Designing a nanobody against a Paenibacillus phosphatase domain protein

The target is a phosphotyrosine protein phosphatase I domain-containing protein from Paenibacillus.

Target sequence: MKQPKRIFFWCTHNRCRSQLAASYTSFYADRRVQVDSGGIDPRPVHTLTVQVLQEEHVPCHEESGKLLNMISFVDSDVIIILCDETREACPVIPFGLDYRVWPITDPLAANNPTILAVRQTRDEIKMYVRELLNEYGLLRTF

Starting nanobody, numbered sequentially along the chain: QVQLQESGGGLVQAGGSLRLSCAASGSTSGIDGMGWYRQAPGKQREFVAISWGILIVYAGSVKGRFTISRDNAKNTVYLQMNSLEPEDTAVYYCNVIKNNVRYWGQGTQVTVSA

Backbone model:
Amino acid sequence: MKQPKRIFFWCTHNRCRSQLAASYTSFYADRRVQVDSGGIDPRPVHTLTVQVLQEEHVPCHEESGKLLNMISFVDSDVIIILCDETREACPVIPFGLDYRVWPITDPLAANNPTILAVRQTRDEIKMYVRELLNEYGLLRTF
Amino acid sequence: QVQLQESGGGLVQAGGSLRLSCAASGSTSGIDGMGWYRQAPGKQREFVAISWGILIVYAGSVKGRFTISRDNAKNTVYLQMNSLEPEDTAVYYCNVIKNNVRYWGQGTQVTVSA
Repeated sequence: MKQPKRIFFWCTHNRCRSQLAASYTSFYADRRVQVDSGGIDPRPVHTLTVQVLQEEHVPCHEESGKLLNMISFVDSDVIIILCDETREACPVIPFGLDYRVWPITDPLAANNPTILAVRQTRDEIKMYVRELLNEYGLLRTF
Repeated sequence: QVQLQESGGGLVQAGGSLRLSCAASGSTSGIDGMGWYRQAPGKQREFVAISWGILIVYAGSVKGRFTISRDNAKNTVYLQMNSLEPEDTAVYYCNVIKNNVRYWGQGTQVTVSA
């Protein structure tokens, strides 16, 4: 199986789901893997996002959510869309890109998001990240 | 600078349709994304739809009812709004992304009466 050089994580606001995914990928992956993330309506990284990363001593990959870089996005070997079609509209990805959808609900969509909800989302994303990296043989050995 | 001209807003009864247009002119090279946001009175501006490179994304509240399209030769983005509801009442803003920088139109009023 060909190993990706660049992995891109997308969520609408780039403040929680894609930040968690990018952070754990950077933490677990072979150093040769480049990790990027972005969204279409960026927001600051949520304090709960930072808190659940700190619980496991994982550095946050970015200081703030950002507008996706389209060149980085289309040039990525693997594109991960963190989006729950049952609760939100997910992007339409044209033919020819190698992408996957991880059906993960936005834990910040509620009026009063809780650390428990964000922690549960973190744990779900962590499992997806480890599975992805294991599939490609990219889990870093310490 | 990019100049954005919106049109097509107005008053419509619930269940009706409107088509918004936004034409970009001036310094248009490097436009990658064109889309729409809206702001209802007393609320924060919210994302509606975007056509950006290979991506088309809709807000969940409008998926299935609204359709975004572009004419790249005219640097124009359209929003076909069907099955309009009173909750769609807002000022609709054109949004253009050029060289990863966001530009905004002046807005066009859409009012949906019960």

Every structure and outcome here is a computed prediction, and none comes from measurement.

1. The first trial is I50T+I56F+Y58F+R102G. In the binder's CDR2, I50 rests against target I40, I56 makes a backbone-to-backbone hydrogen bond with target V92, and Y58 grazes target A89. In CDR3, R102 hydrogen-bonds to the target's I40 backbone. Can you tell whether these replacements damage the interface? Prediction: Yes, binding likely suffers, so the starting design stays. The variant cannot be placed reliably on the target. Polar threonine may suit I40 poorly, but the four effects cannot be separated.

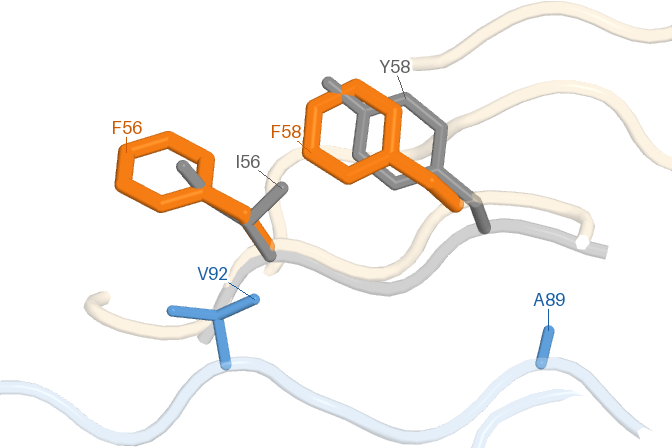
I56F and Y58F near target A89 and V92, with old side chains gray, new ones orange and target residues blue. Each close-up shows one of several predicted models, with close polar atoms joined by dashes; the text goes by what most predictions agree on, which may be fewer bonds.

2. Consider L55G+I97K+R102E. Binder L55 lies against target M70 and F73, I97 meets target L67, and R102 bonds to the target's I40 backbone. In what direction, if any, does binding move? Prediction: Sharply downward, and the replacements are dropped. No dependable binding arrangement emerges. Removing one hydrophobic side chain and putting a charge in place of another plausibly leaves nonpolar target surface without partners.

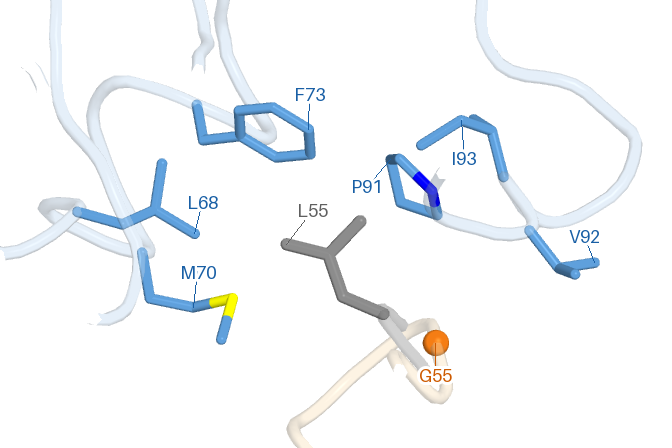
L55G with nearby target residues, including M70 and F73.

3. Next comes I54V+I56T+R102M. Binder I54 touches target F73, V74, P94 and L97, while I56 and R102 bond to the target backbone at V92 and I40. Does this variant hold on any differently? Prediction: Yes, it holds on better and becomes the best design so far. V54 keeps all its neighbors but L97, T56 keeps the backbone bond, and M102 settles against target L67. Binder Y37 loses its hydrogen bond to target D41. Pairing methionine with a nonpolar leucine may outweigh the losses, though the credit belongs to the set.

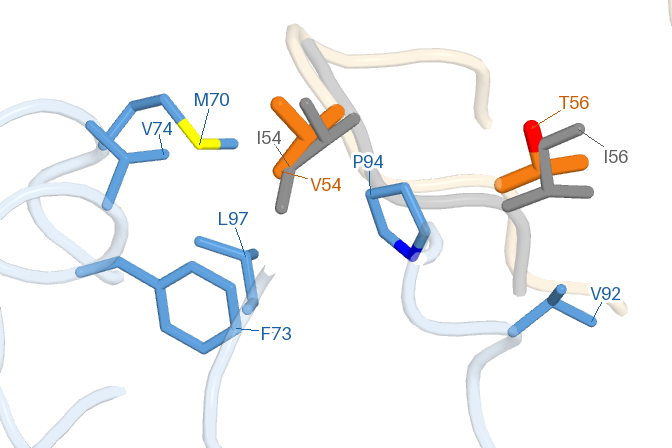
I54V and I56T with target residues including F73, V74, V92 and P94.

4. Now take W52I+L55I+Y58L+N99S. Binder W52 spans target I40, L67, L68 and M70, and L55 meets target L68, M70 and F73. Y58 grazes target A89, and N99 has no lasting partner. Does binding survive intact? Prediction: No, it weakens, and the trial 3 design stays. I55 keeps the same partners, but I52 reaches only L67 and L68. Nearby contacts shift, with binder V57 gaining target I40 and V54 losing target V74. Isoleucine may be too small to cover the patch that tryptophan spans.

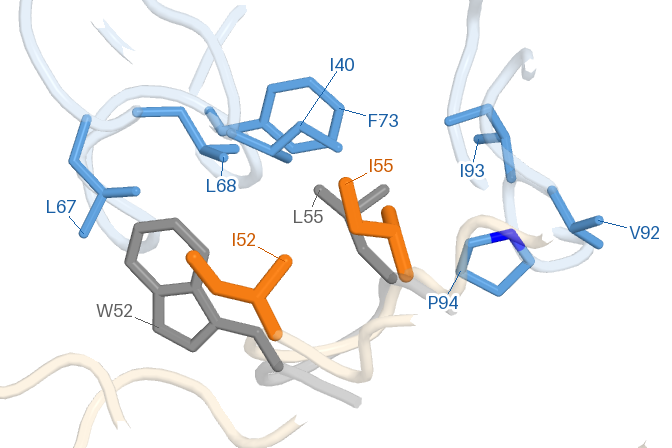
L55I and W52I with target residues including I40, L67, L68 and F73.

5. In W52I+G53S+N100G, that same broadly contacting W52 changes along with G53, which brushes target M70, and N100, which hydrogen-bonds to the target's L68 backbone. Which word fits the binding, stronger or weaker? Prediction: Much weaker, so nothing carries forward. The modelled complex is too uncertain for contacts to explain this, though losing both an aromatic ring and a hydrogen-bonding amide could be costly.

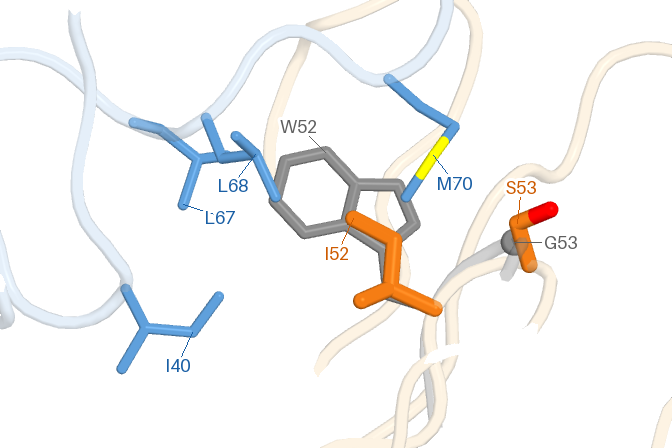
W52I and G53S beside target I40, L67, L68 and M70.

6. The set D32Y+W52I+Y58F+N100Q again replaces W52 on its hydrophobic patch and N100 at the target's L68 backbone. D32, in CDR1, lightly touches target M70, as Y58 does target A89. Would you say this damages the interface? Prediction: Yes, binding likely suffers, and the set is discarded. Y32 lies against target M70 and bonds to the backbones of L68 and M70, but I52 only skims the patch and Q100 loses the hydrogen bond. The new CDR1 contacts apparently cannot make up the difference.

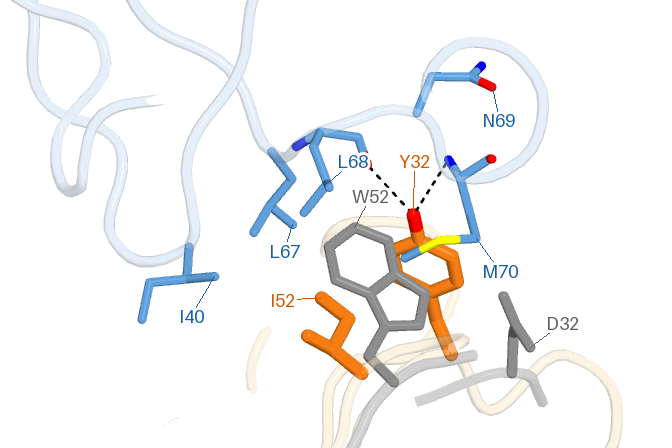
W52I and D32Y beside target I40 and L67 through M70.

7. Turn to D32G+L55D+T56G+Y58I. Binder L55 sits among target L68, M70 and F73, and T56 bonds to the target's V92 backbone. D32 and Y58 just reach target M70 and A89, respectively. Which way, if any, does binding move? Prediction: Steeply downward, leaving the best design so far unchanged. No trustworthy placement is found. Aspartate is probably costly to bury among nonpolar groups, and glycine may loosen the backbone that pairs with V92.

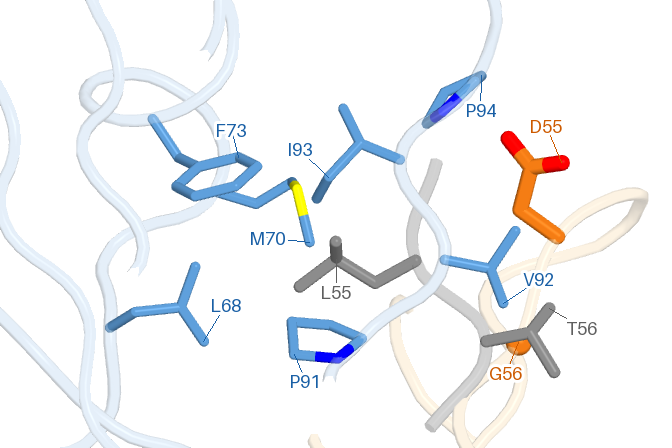
L55D and T56G laid onto the earlier design's pose, near target M70, F73 and V92.

8. N100L alone replaces the CDR3 asparagine that bonds to the target's L68 backbone. If we swap it in, does the binder's hold change? Prediction: Yes, it loses much of its hold, and N100 stays. The variant has no reliable position on the target. Leucine's side chain cannot form a hydrogen bond, which suggests that this design depends on a polar link to L68.

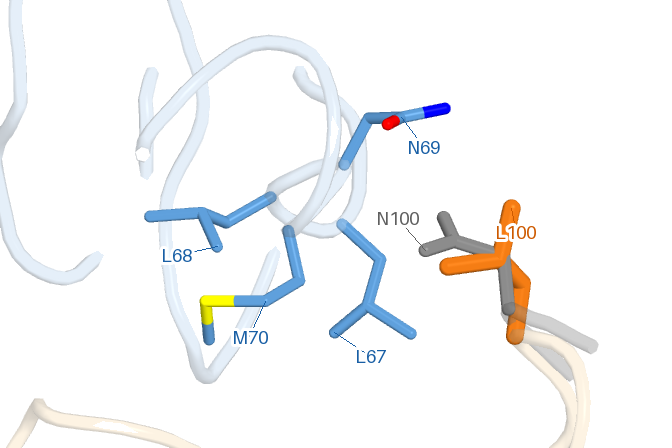
N100L beside target L67, L68, N69 and M70.

9. T56R changes the CDR2 residue whose backbone pairs with that of target V92. Does binding come through intact? Prediction: No, it weakens, so T56 is kept. R56 only brushes target P91 and V92, the hydrogen bond is gone, and binder V54 loses target V74. Isoleucine and threonine both support the bond, perhaps because side chains that branch near the backbone favor an extended shape.

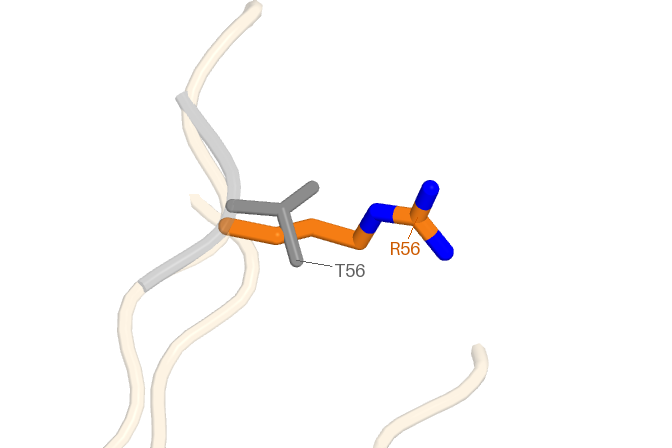
T56R, with no target residue close enough to be drawn.

10. L55V shortens the binder side chain that meets target L68, M70 and F73. Pick the word for its binding: stronger or weaker? Prediction: Far weaker, and L55 remains. There is no dependable complex to inspect, but this lone replacement suggests that being hydrophobic is not enough here. Leucine's reach and shape probably matter too.

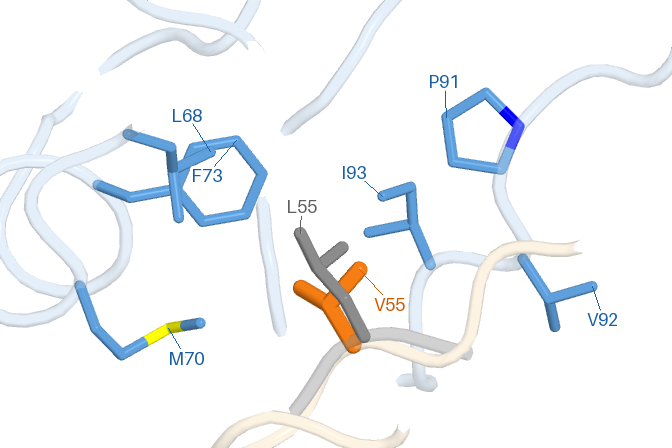
L55V with target residues including L68, M70 and F73.

11. With I50V+G53W+L55V, the same shortening is joined by replacements at I50, which rests on target I40, and G53, at the edge of target M70. Can you say whether the interface is harmed? Prediction: Yes, binding likely suffers greatly, and the trial 3 design stays. Again the placement is uncertain. L55V could account for the loss alone, so we learn little about the other two.

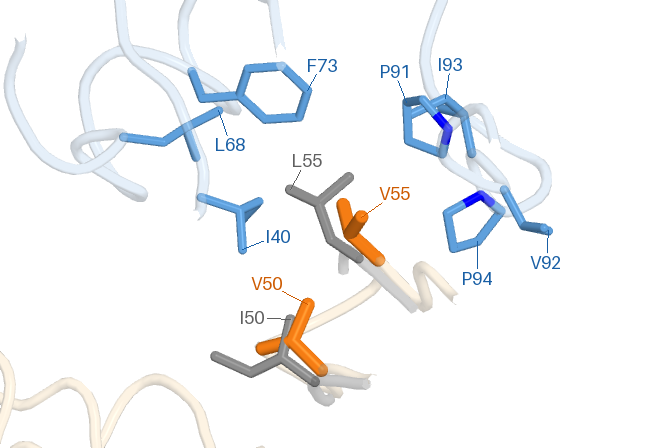
L55V and I50V with target residues including I40, L68 and F73.

12. G53S by itself adds a small side chain where the binder's glycine grazes target M70. In what direction, if any, does this move binding? Prediction: Upward, giving a new best design so far. S53 now sits against M70, and the backbone of binder R45 gains a hydrogen bond to target R43. Serine may fill a small gap, a benefit presumably masked by its companions in trial 5.

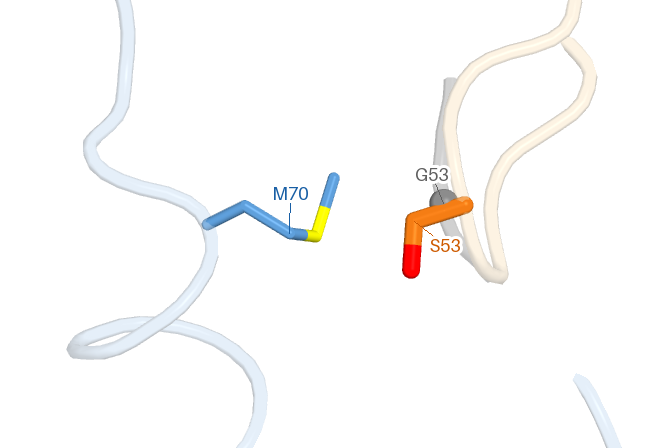
G53S beside target M70.

13. Now consider S29F+W52Y+S53G+N100L. Binder S29 has no steady partner, W52 covers target I40, L67, L68 and M70, S53 touches target M70, and N100 bonds to the target's L68 backbone. Does this variant hold on any differently? Prediction: Yes, it holds on better, and all four replacements carry forward. Y52 keeps tryptophan's neighbors and adds a hydrogen bond to the L68 backbone, while L100 rests on target N69. F29 makes no lasting contact, and G53 again only grazes M70. Binder Y37 regains its bond to target D41 and L55 gains target I93, but the bonds to target R43 and the I40 backbone go. Only S29F+W52Y separates this design from the trial 8 variant, so tyrosine plausibly takes over the link to L68, making leucine acceptable at 100.

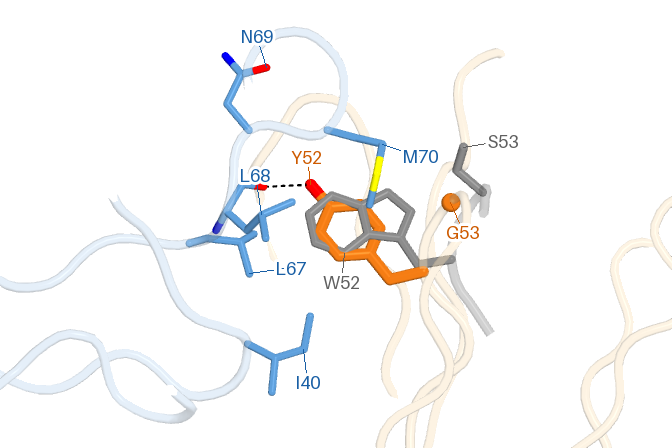
W52Y and S53G beside target I40 and L67 through M70.

14. Take Y52I+A59Q+M102Q. Binder Y52 covers its hydrophobic patch and bonds to target L68, A59 brushes target A89, and M102 leans on target L67. Does binding survive intact? Prediction: No, it weakens severely, and the set is dropped. Both glutamines keep the earlier contacts, but I52 loses the hydrogen bond and only skims target I40, L68 and M70. Binder V54 also comes away from target F73 and V74. Loss of the tyrosine is the likeliest cause, although it is not isolated.

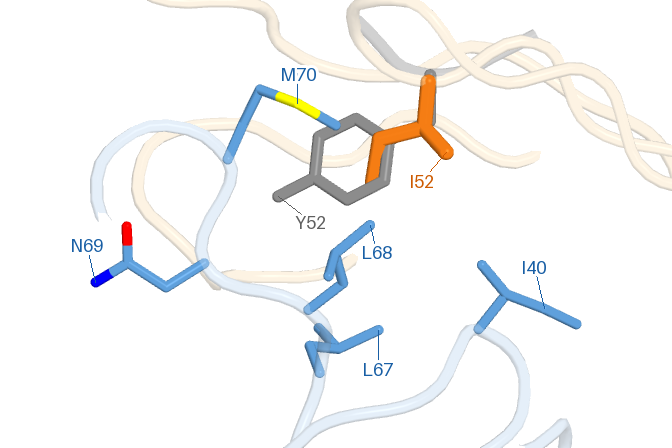
Y52I beside target I40 and L67 through M70.

15. In Y52F+L55W+V57D, the tyrosine bonded to target L68 changes along with L55, which touches target M70, F73 and I93, and V57, which lies against target W10 and P91. Is binding stronger or weaker? Prediction: Much weaker, and none of the three is kept. No credible arrangement is found. The missing hydroxyl, extra bulk at 55 and a charge facing nonpolar rings could each contribute.

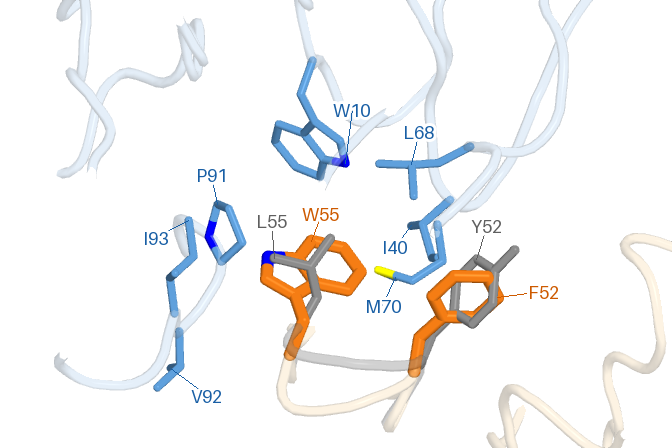
Y52F and L55W laid onto the earlier design's pose, near target I40, L68, M70 and I93.

The best design overall comes from trial 13. It carries S29F+W52Y+I54V+I56T+N100L+R102M and is predicted to bind far better than the start, with moderate confidence in the modelled interface.

Final sequence: QVQLQESGGGLVQAGGSLRLSCAASGSTFGIDGMGWYRQAPGKQREFVAISYGVLTVYAGSVKGRFTISRDNAKNTVYLQMNSLEPEDTAVYYCNVIKNLVMYWGQGTQVTVSA

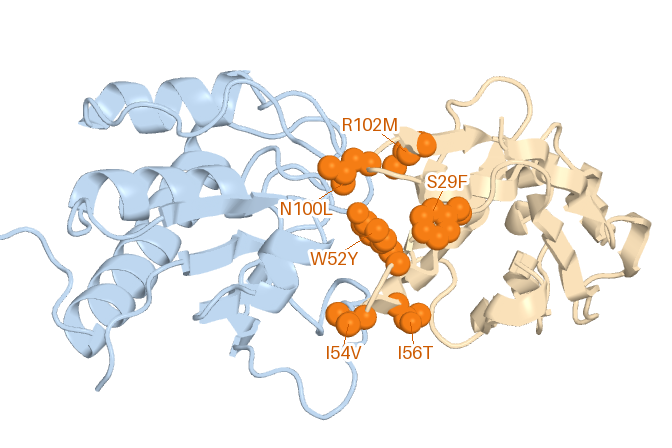
The whole final complex, with the target pale blue, the binder pale orange and side chains that differ from the start as orange spheres.

What does this target want from a binder? The predictions favor a largely hydrophobic face centered on CDR2, with hydrogen bonds to the target's loop backbones. At binder position 52 they favor a broad aromatic ring across target I40, L67, L68 and M70, with tyrosine also bonding to L68. They favor leucine at 55 against target M70 and F73, and threonine or isoleucine at 56 to preserve the pairing with target V92. Serine at 53 helps in the one setting where it is tried alone, although the final design has glycine.

Around that core, binder V54 meets target F73, V74 and P94, and V57 meets target W10 and P91. Binder F47 and I50 cover target I40, I97 and M102 cover target L67, and Y37 bonds to target D41.

The predictions argue most directly against valine at 55, arginine at 56, and leucine at 100 without another bond to target L68. Isoleucine at 52 and charges at 55, 57 or 97 also look unfavorable, though that evidence comes only from combined replacements.